The target is the Spo0A C-terminal domain-containing protein from Eubacteriales.

Target sequence: MDAEKYIVTKAMLQLGFTPGYNGFFFLRDAVLTTLRDPETLTLITKLIYAPLAKAYGTTAENIEKSIRKAASAVWNRNGGSEKTIAVLNSEYKYSDARPENRELISLICRFVEQAGETFDTDIRSRV

Starting antibody Fv, with heavy (H:) and light (L:) chains each numbered sequentially: VH: EVQLLESGGGLVQPGGSLRLSCAASGFTVSNYNMAWVRQAPGKGLEWVSLLKYHRGETYYADSVKGRFTISRDNSKNTLFLQMNRLRVEDTAVYFCVRARGFFSLSFYLWGRGTLVTVSS VL: DIQMTQSPSTLSASVGDRVTMTCRASQTVFFYLAWYQQKPGKAPKLLIYQASTLQSGIPSRFSGSGSGTEFTLTISSLQPDDVATYYCQQSGSRITFGLGTKVEIK

Here is the predicted structure of the unmutated complex.
Amino acid sequence: MDAEKYIVTKAMLQLGFTPGYNGFFFLRDAVLTTLRDPETLTLITKLIYAPLAKAYGTTAENIEKSIRKAASAVWNRNGGSEKTIAVLNSEYKYSDARPENRELISLICRFVEQAGETFDTDIRSRV
Amino acid sequence: EVQLLESGGGLVQPGGSLRLSCAASGFTVSNYNMAWVRQAPGKGLEWVSLLKYHRGETYYADSVKGRFTISRDNSKNTLFLQMNRLRVEDTAVYFCVRARGFFSLSFYLWGRGTLVTVSS
Amino acid sequence: DIQMTQSPSTLSASVGDRVTMTCRASQTVFFYLAWYQQKPGKAPKLLIYQASTLQSGIPSRFSGSGSGTEFTLTISSLQPDDVATYYCQQSGSRITFGLGTKVEIK
């Protein structure tokens, strides 16, 4: 398993995202792309959505829409939204409103970096 | 009790080689991203090399790529920097550092440094 | 290569002054920025990581702000112990340091 993918996956699960949405995997890959090369987020459609669309055999519009749907499921559902809000507010004083995709990706990146040493330790302890 | 101790510095002629060692205590070196940072006398800080713990991926500053090699020996809990084809501009105090983070790397544990002088 | 430009190169201020120094990146480094303090003859000490997070054990008079290409380190009330050189460091692409800001007391 790619350790970077694992850390991002663990972070997203902790925030209440679920793999039942195709947007989960698109969001995971978008977050990872941004963590590896932050400049990509400045041109999200060209440098994130379009490459993902090519890799997954779909359109940039579908990538964007799927991420939005996965995020809406978290924010609109009791429990998942509550976990996400609680974690993000403890770090960033964020409102109840669902952020747009670019802002969401940025917030998840910050959470991954704040929590990453803990997840990293979990990976090392399994082996 | 957590600490890093560098050794292996000294005087060497241009074109020569040295190997720096960094003994770690209080933690397992293979569990962390480790790096070398240098500082020429009276000058600022310059990152030299990074060893990421997961796949052993190595990264180098352009100024040293092809000449320096970062490595570790897990049985000795020790990080190394092999320096070949040394130049006068490699003269610096070399710090062994432990990094925080996975993508956003910052250096929160520093050794005391070891001086490398490259002079004819 | 991302180049980091620190300003000013030297800063003189009185004890108690609010001190501000800046770090500019040639391209975005996101929040992947750290600040270090170094006194002569000693190893650097991490002050701030991830642009604005205070390292454990660092006095609260130190703060960091900014993202992308523009970052600021602030000392709210300069103390004699704060005489040092301050470096910023990015890790958005490889790792580079600024050239430093030397802080002196008048």

Every structure and outcome here is a computed prediction, not a laboratory measurement.

## Mutant 1

We swap H:phenylalanine 102 to tyrosine and L:phenylalanine 31 to serine. The first ring touches the target's Glu4, Ile7 and Asp120, the second Cys109, Arg110 and Glu113; target residues carry no prefix.

The pair is a predicted loss for binding, so the start remains our incumbent, the best design so far. No reliable pose emerges, and either swap could be responsible.

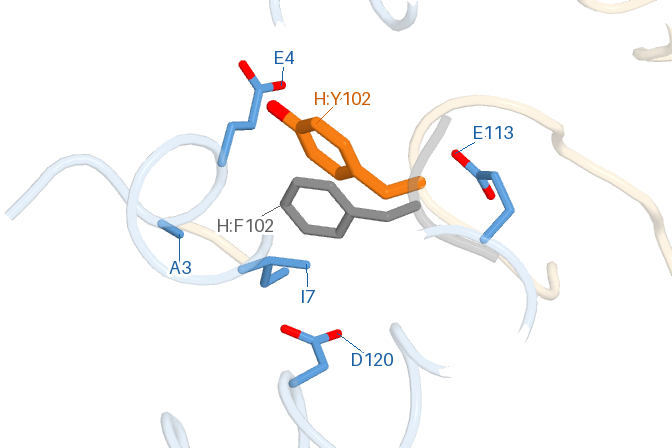
H:phenylalanine 102 to tyrosine, overlaid on the earlier pose near Glu4, Ile7 and Asp120, with the old side chain gray, the new orange and target residues blue. In every panel, a dashed line is a polar contact in that particular model; some don't hold up in repeat predictions, and the text doesn't count them.

## Mutant 2

Next come H:serine 104 to tyrosine and L:phenylalanine 30 to isoleucine. The serine's backbone hydrogen-bonds to Glu113, while the phenylalanine nestles among Thr34, Pro38, Leu41, Ser106 and Cys109.

Binding is expected to decrease. The binder's placement is uncertain, but tyrosine may crowd its site, or isoleucine may underfill the ring's.

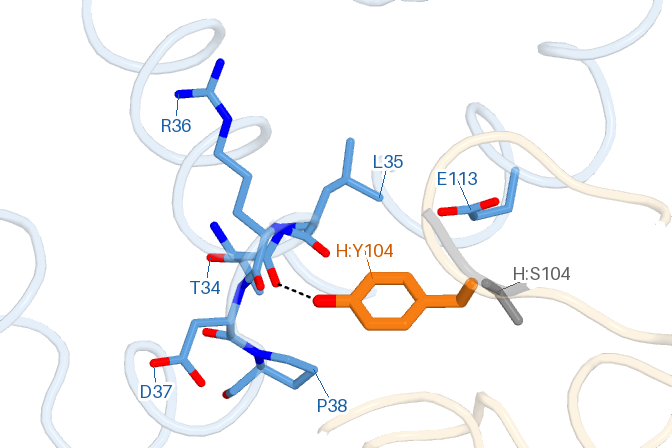
H:serine 104 to tyrosine, near Leu35, Pro38 and Glu113.

## Mutant 3

Now take L:phenylalanine 30 to tyrosine alone, in that same niche between Pro38 and Cys109.

This swap is predicted to render the binder less potent. We get no trustworthy contacts; perhaps, in this setting, the added hydroxyl is buried without a partner.

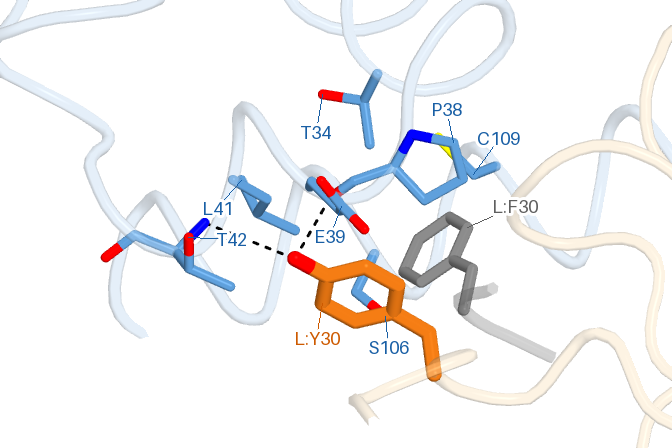
L:phenylalanine 30 to tyrosine, among Pro38, Leu41 and Cys109.

## Mutant 4

Here L:phenylalanine 30 to isoleucine returns, with H:asparagine 31 to glutamate and H:serine 104 to arginine. Those heavy-chain residues hydrogen-bond through their backbones to Arg124 and Glu113, respectively.

Following these swaps, the binder is predicted to hold less tightly, and its pose is unresolved. Charges that look complementary on paper apparently cannot carry this combination.

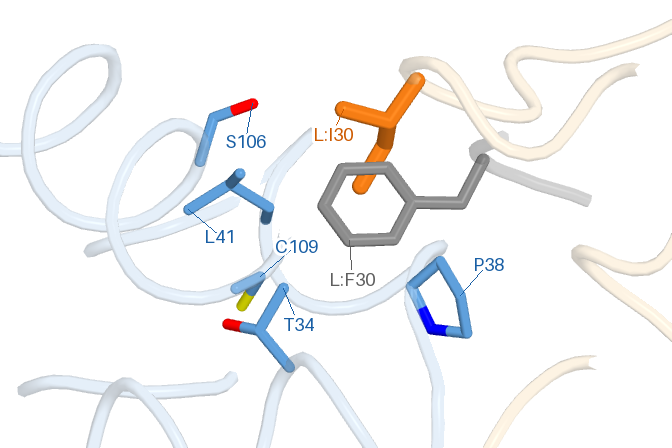
L:phenylalanine 30 to isoleucine, among Thr34, Pro38 and Leu41.

## Mutant 5

Consider H:histidine 54 to tyrosine and L:arginine 94 to lysine. The histidine touches Ala3; the arginine has no steady partner.

In the prediction, this leaves the binder binding more tightly, and both swaps carry forward. H:Tyr54 reaches Val127 as well as Ala3, although L:Phe30 releases Leu41. L:Lys94 stays unengaged, so the larger ring is the likelier contributor, though it is not tested alone.

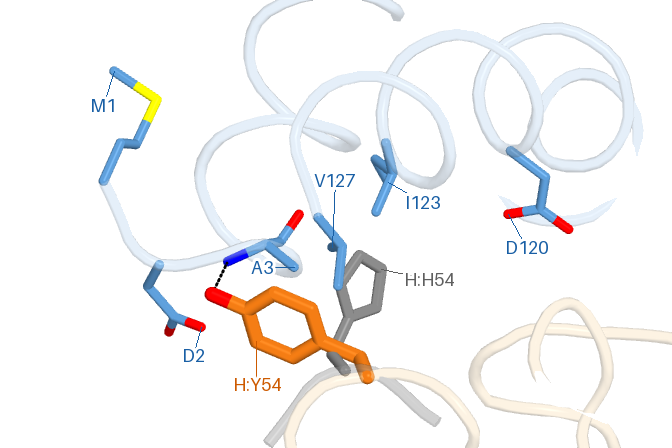
H:histidine 54 to tyrosine, near Ala3 and Val127.

## Mutant 6

We swap H:tyrosine 54 to threonine, H:arginine 100 to histidine and L:phenylalanine 31 to isoleucine. The tyrosine covers Ala3 and Val127, the arginine salt-bridges Glu117, and the phenylalanine lies against Cys109, Arg110 and Glu113.

Together they are a large predicted loss, with no dependable pose. Removing two rings and a firm positive charge plausibly costs both packing and attraction.

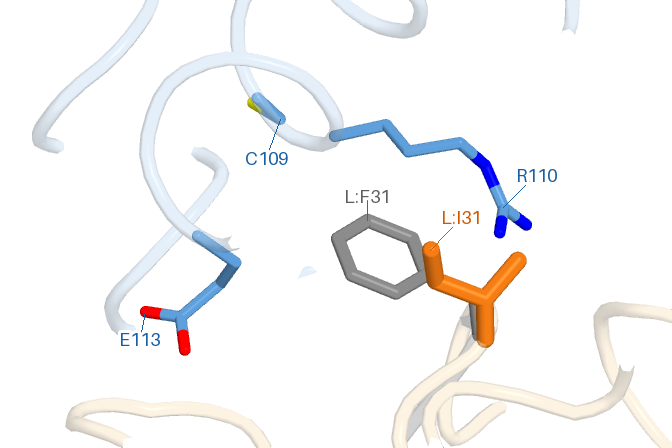
L:phenylalanine 31 to isoleucine, overlaid on the earlier pose beside Cys109, Arg110 and Glu113.

## Mutant 7

Next are H:tyrosine 32 to phenylalanine, L:threonine 28 to tyrosine and L:tyrosine 32 to histidine. The originals touch Arg124, Glu39 and Pro38, respectively, and L:Tyr32 hydrogen-bonds to Leu35's backbone.

Binding is expected to fall sharply below the incumbent's. Histidine may be too short for that bond, but without a credible pose this is conjecture.

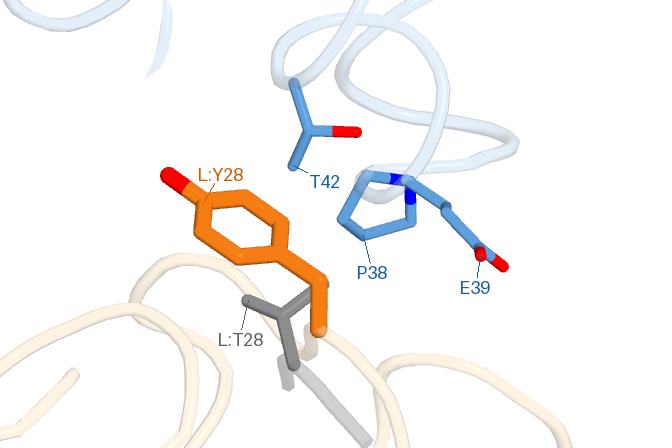
L:threonine 28 to tyrosine, near Pro38, Glu39 and Thr42.

## Mutant 8

Now we combine L:phenylalanine 30 to tyrosine, L:threonine 53 to arginine and L:glycine 92 to leucine. Only the phenylalanine has steady contacts: Thr34, Pro38, Ser106 and Cys109.

These swaps are predicted to render the binder far more potent, and all enter the incumbent. The pose shifts. L:Tyr30 meets Leu41, Arg102 and Ser106. L:Arg53 salt-bridges Glu91 and hydrogen-bonds to Gln114, despite the positive Arg110 nearby. L:Leu92 covers Pro38 and Thr42 and bonds backbone to backbone with Glu39. Elsewhere, H:Lys52 gains Arg36 and Asp37, and H:Tyr53 trades Asp120 for Glu4.

Remember that L:Tyr30 alone fares worse. Its companions probably support a pose that accommodates it, though we cannot divide the credit.

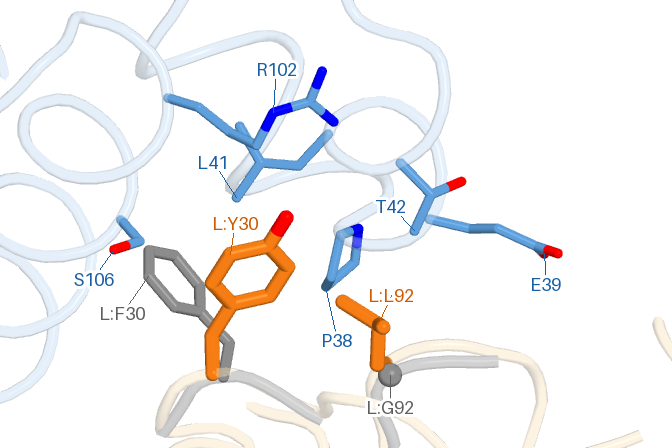
L:phenylalanine 30 to tyrosine and L:glycine 92 to leucine near Pro38, Thr42 and Arg102, with the old binder overlaid on the new pose.

## Mutant 9

We swap H:phenylalanine 102 to tyrosine, H:phenylalanine 103 to glutamate and H:serine 104 to glycine. H:Phe102 now touches Glu4, Ile7 and Arg124; H:Phe103 meets Glu4, Leu32, Leu35 and Val112; H:Ser104 grazes Glu113.

Following this, the binder is predicted to hold far less tightly. No pose is convincing, but glutamate seems ill-suited to a greasy patch bordered by acid, and glycine may loosen the loop.

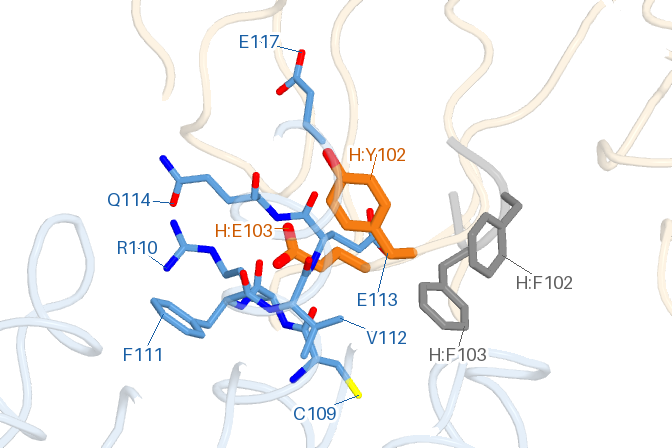
H:phenylalanine 102 to tyrosine and H:phenylalanine 103 to glutamate, overlaid on the earlier pose near Val112, Glu113 and Glu117.

## Mutant 10

Take H:tyrosine 59 to glutamate, H:phenylalanine 102 to leucine and L:leucine 92 to tryptophan. The tyrosine brushes Asp37, the phenylalanine rests on Glu4, Ile7 and Arg124, and the leucine on Pro38 and Thr42.

This leaves modelled binding much weaker. H:Glu59 finds no partner, and H:Leu102 only skims Glu4 and Ile7. L:Trp92 still packs but lacks the backbone bond to Glu39, and H:Lys52 loses its salt bridge. The fit probably loosens on both chains.

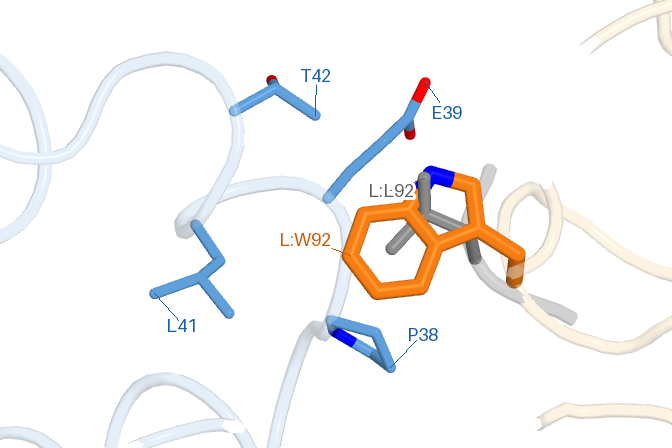
L:leucine 92 to tryptophan, beside Pro38, Glu39 and Thr42.

## Mutant 11

Next come H:tyrosine 54 to methionine, L:serine 93 to valine and L:lysine 94 to threonine. The tyrosine now leans on Arg36; the serine hydrogen-bonds to Glu39, which the lysine grazes.

The set is a large computed loss for binding. H:Met54 touches Glu4 instead, and H:Arg55 sits near the like-charged Arg36. L:Val93 and L:Thr94 meet Glu39 without bonding. Repulsion and the missing hydrogen bond may both matter.

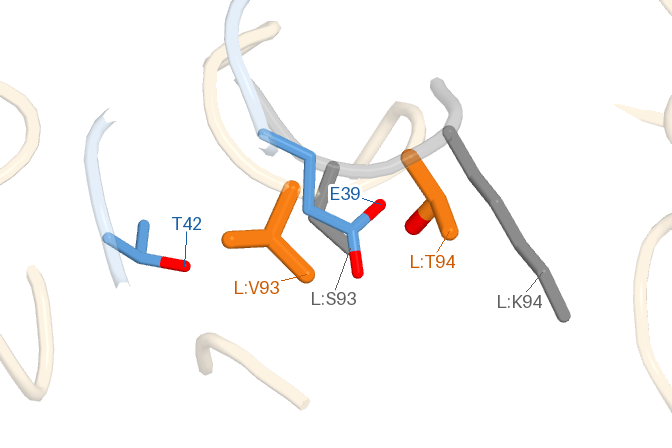
L:serine 93 to valine and L:lysine 94 to threonine, near Glu39 and Thr42.

## Mutant 12

We swap H:glutamate 57 to lysine, at a position without steady target contact.

Binding is expected to stay about level, so the incumbent stands. Although H:Arg100 gains a bond to Glu113's backbone, the lysine engages nothing, and is presumably too distant for its charge to matter.

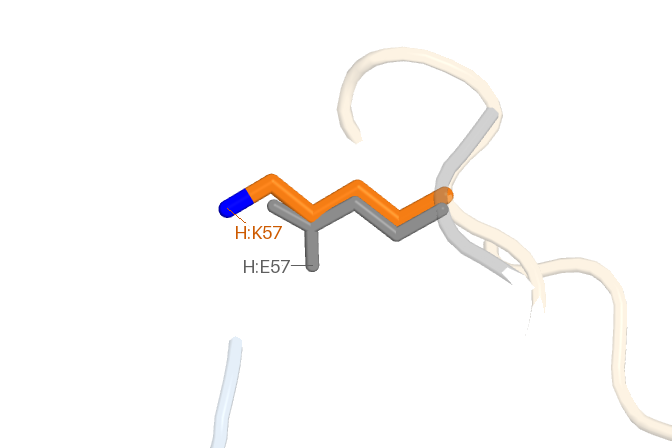
H:glutamate 57 to lysine, with no target residue close enough to draw.

## Mutant 13

Now try H:phenylalanine 102 to valine and H:serine 104 to alanine, changing the ring against Glu4, Ile7 and Arg124 and the serine beside Glu113.

The pair is predicted to render the binder far less potent. Its placement is unclear; short nonpolar side chains may offer these acidic neighbours too little.

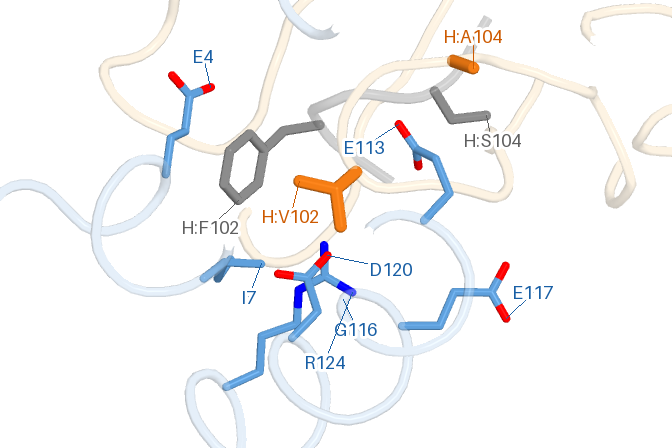
H:phenylalanine 102 to valine and H:serine 104 to alanine, near Glu4, Ile7 and Glu113.

## Mutant 14

Consider H:tyrosine 59 to tryptophan, H:serine 104 to arginine and L:leucine 92 to lysine. The first two lightly touch Asp37 and Glu113, respectively; the leucine holds Pro38, Glu39 and Thr42.

Following these swaps, the binder is expected to hold far less tightly. H:Trp59 is unengaged, yet H:Arg104 bonds to the backbones of Leu35 and Arg36, and L:Lys92 salt-bridges Glu39. However, the pose shifts, and H:Lys52 and H:Tyr53 lose their bonds to Arg36, Asp37 and Glu4. The new contacts apparently cannot repay those displaced.

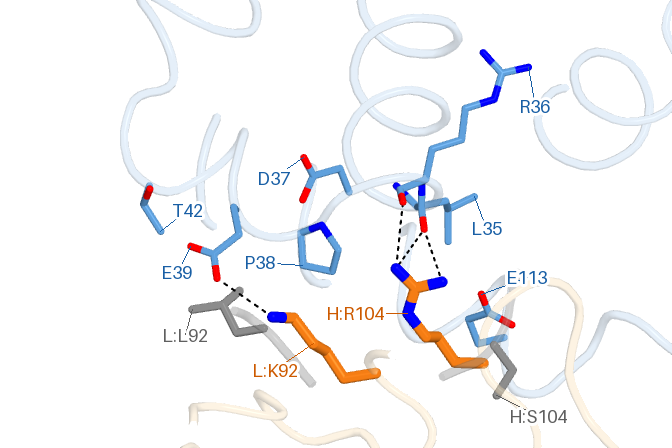
H:serine 104 to arginine and L:leucine 92 to lysine, near Leu35, Arg36 and Glu39.

## Mutant 15

We swap H:lysine 52 to arginine. The lysine bonds to Arg36's backbone and salt-bridges Asp37.

This leaves predicted binding about as tight, and the incumbent stays. Arginine keeps both interactions and adds packing against Asp37, suggesting that either positive side chain serves.

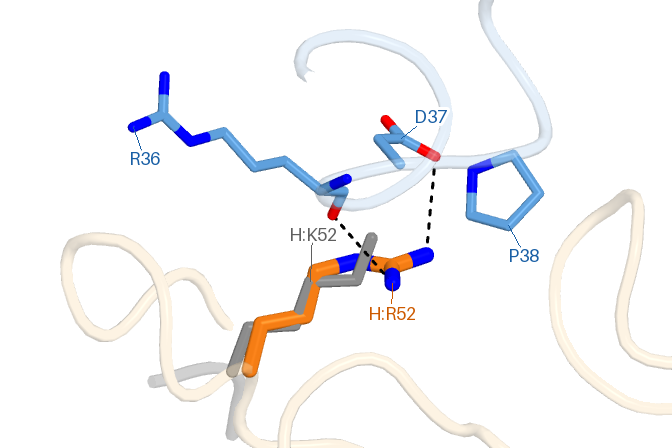
H:lysine 52 to arginine, beside Arg36 and Asp37.

## Mutant 16

Now take H:phenylalanine 102 to lysine, replacing the ring against Glu4, Ile7 and Arg124.

The swap is a predicted gain for binding, and we keep it. H:Lys102 lies against Glu4 and forms a salt bridge with it. That pairing seems to outweigh losing the ring's packing, H:Asn31's bond to Arg124 and H:Phe103's contact with Leu32.

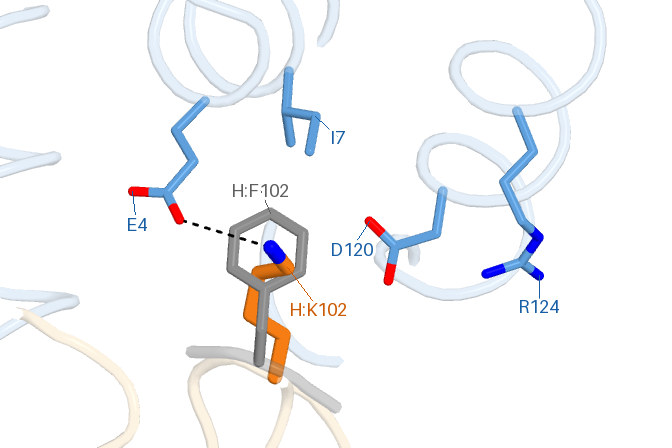
H:phenylalanine 102 to lysine, near Glu4, Ile7 and Arg124.

## What the target wants

Mutant 16 is the best design overall, predicted to bind far better than the start. It carries H:Tyr54, H:Lys102, L:Tyr30, L:Arg53, L:Leu92 and L:Lys94.

Final sequence: VH: EVQLLESGGGLVQPGGSLRLSCAASGFTVSNYNMAWVRQAPGKGLEWVSLLKYYRGETYYADSVKGRFTISRDNSKNTLFLQMNRLRVEDTAVYFCVRARGKFSLSFYLWGRGTLVTVSS VL: DIQMTQSPSTLSASVGDRVTMTCRASQTVYFYLAWYQQKPGKAPKLLIYQASRLQSGIPSRFSGSGSGTEFTLTISSLQPDDVATYYCQQSLSKITFGLGTKVEIK

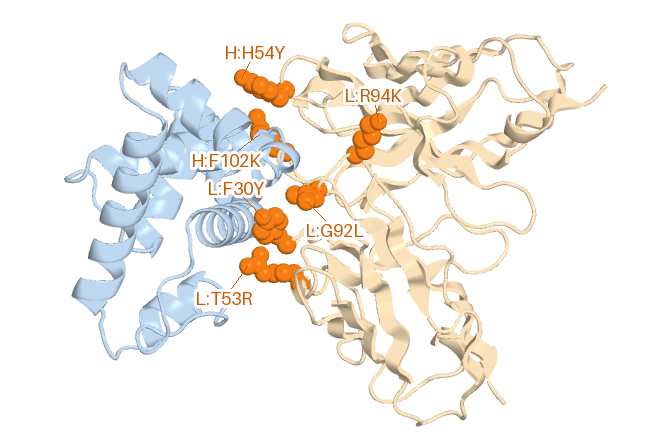
The final complex, with the target pale blue, the binder pale orange and side chains that differ from the start as orange spheres.

The predictions favor well-placed positive charges: lysine at H:102 for Glu4, and lysine or arginine at H:52 for Asp37. They favor hydrophobic packing, with H:Phe103 on Leu35 and Val112, L:Phe31 on Leu107 and Arg110, and L:Leu92, L:Tyr32 and H:Leu105 around Pro38. Hydrogen bonds complete the interface: small serines at H:104 and L:93 meet Glu113 and Glu39, tyrosines at H:53 and H:54 meet Glu4 and Arg36, and L:Arg53 reaches Asn89 and Gln114.

They disfavor L:Tyr30 introduced alone, though it works alongside L:Arg53 and L:Leu92. With less certainty, because these swaps come in groups, they discourage removing the rings at L:30, L:31 or H:103, putting leucine, valine or tyrosine at H:102, and replacing H:Ser104 or L:Leu92.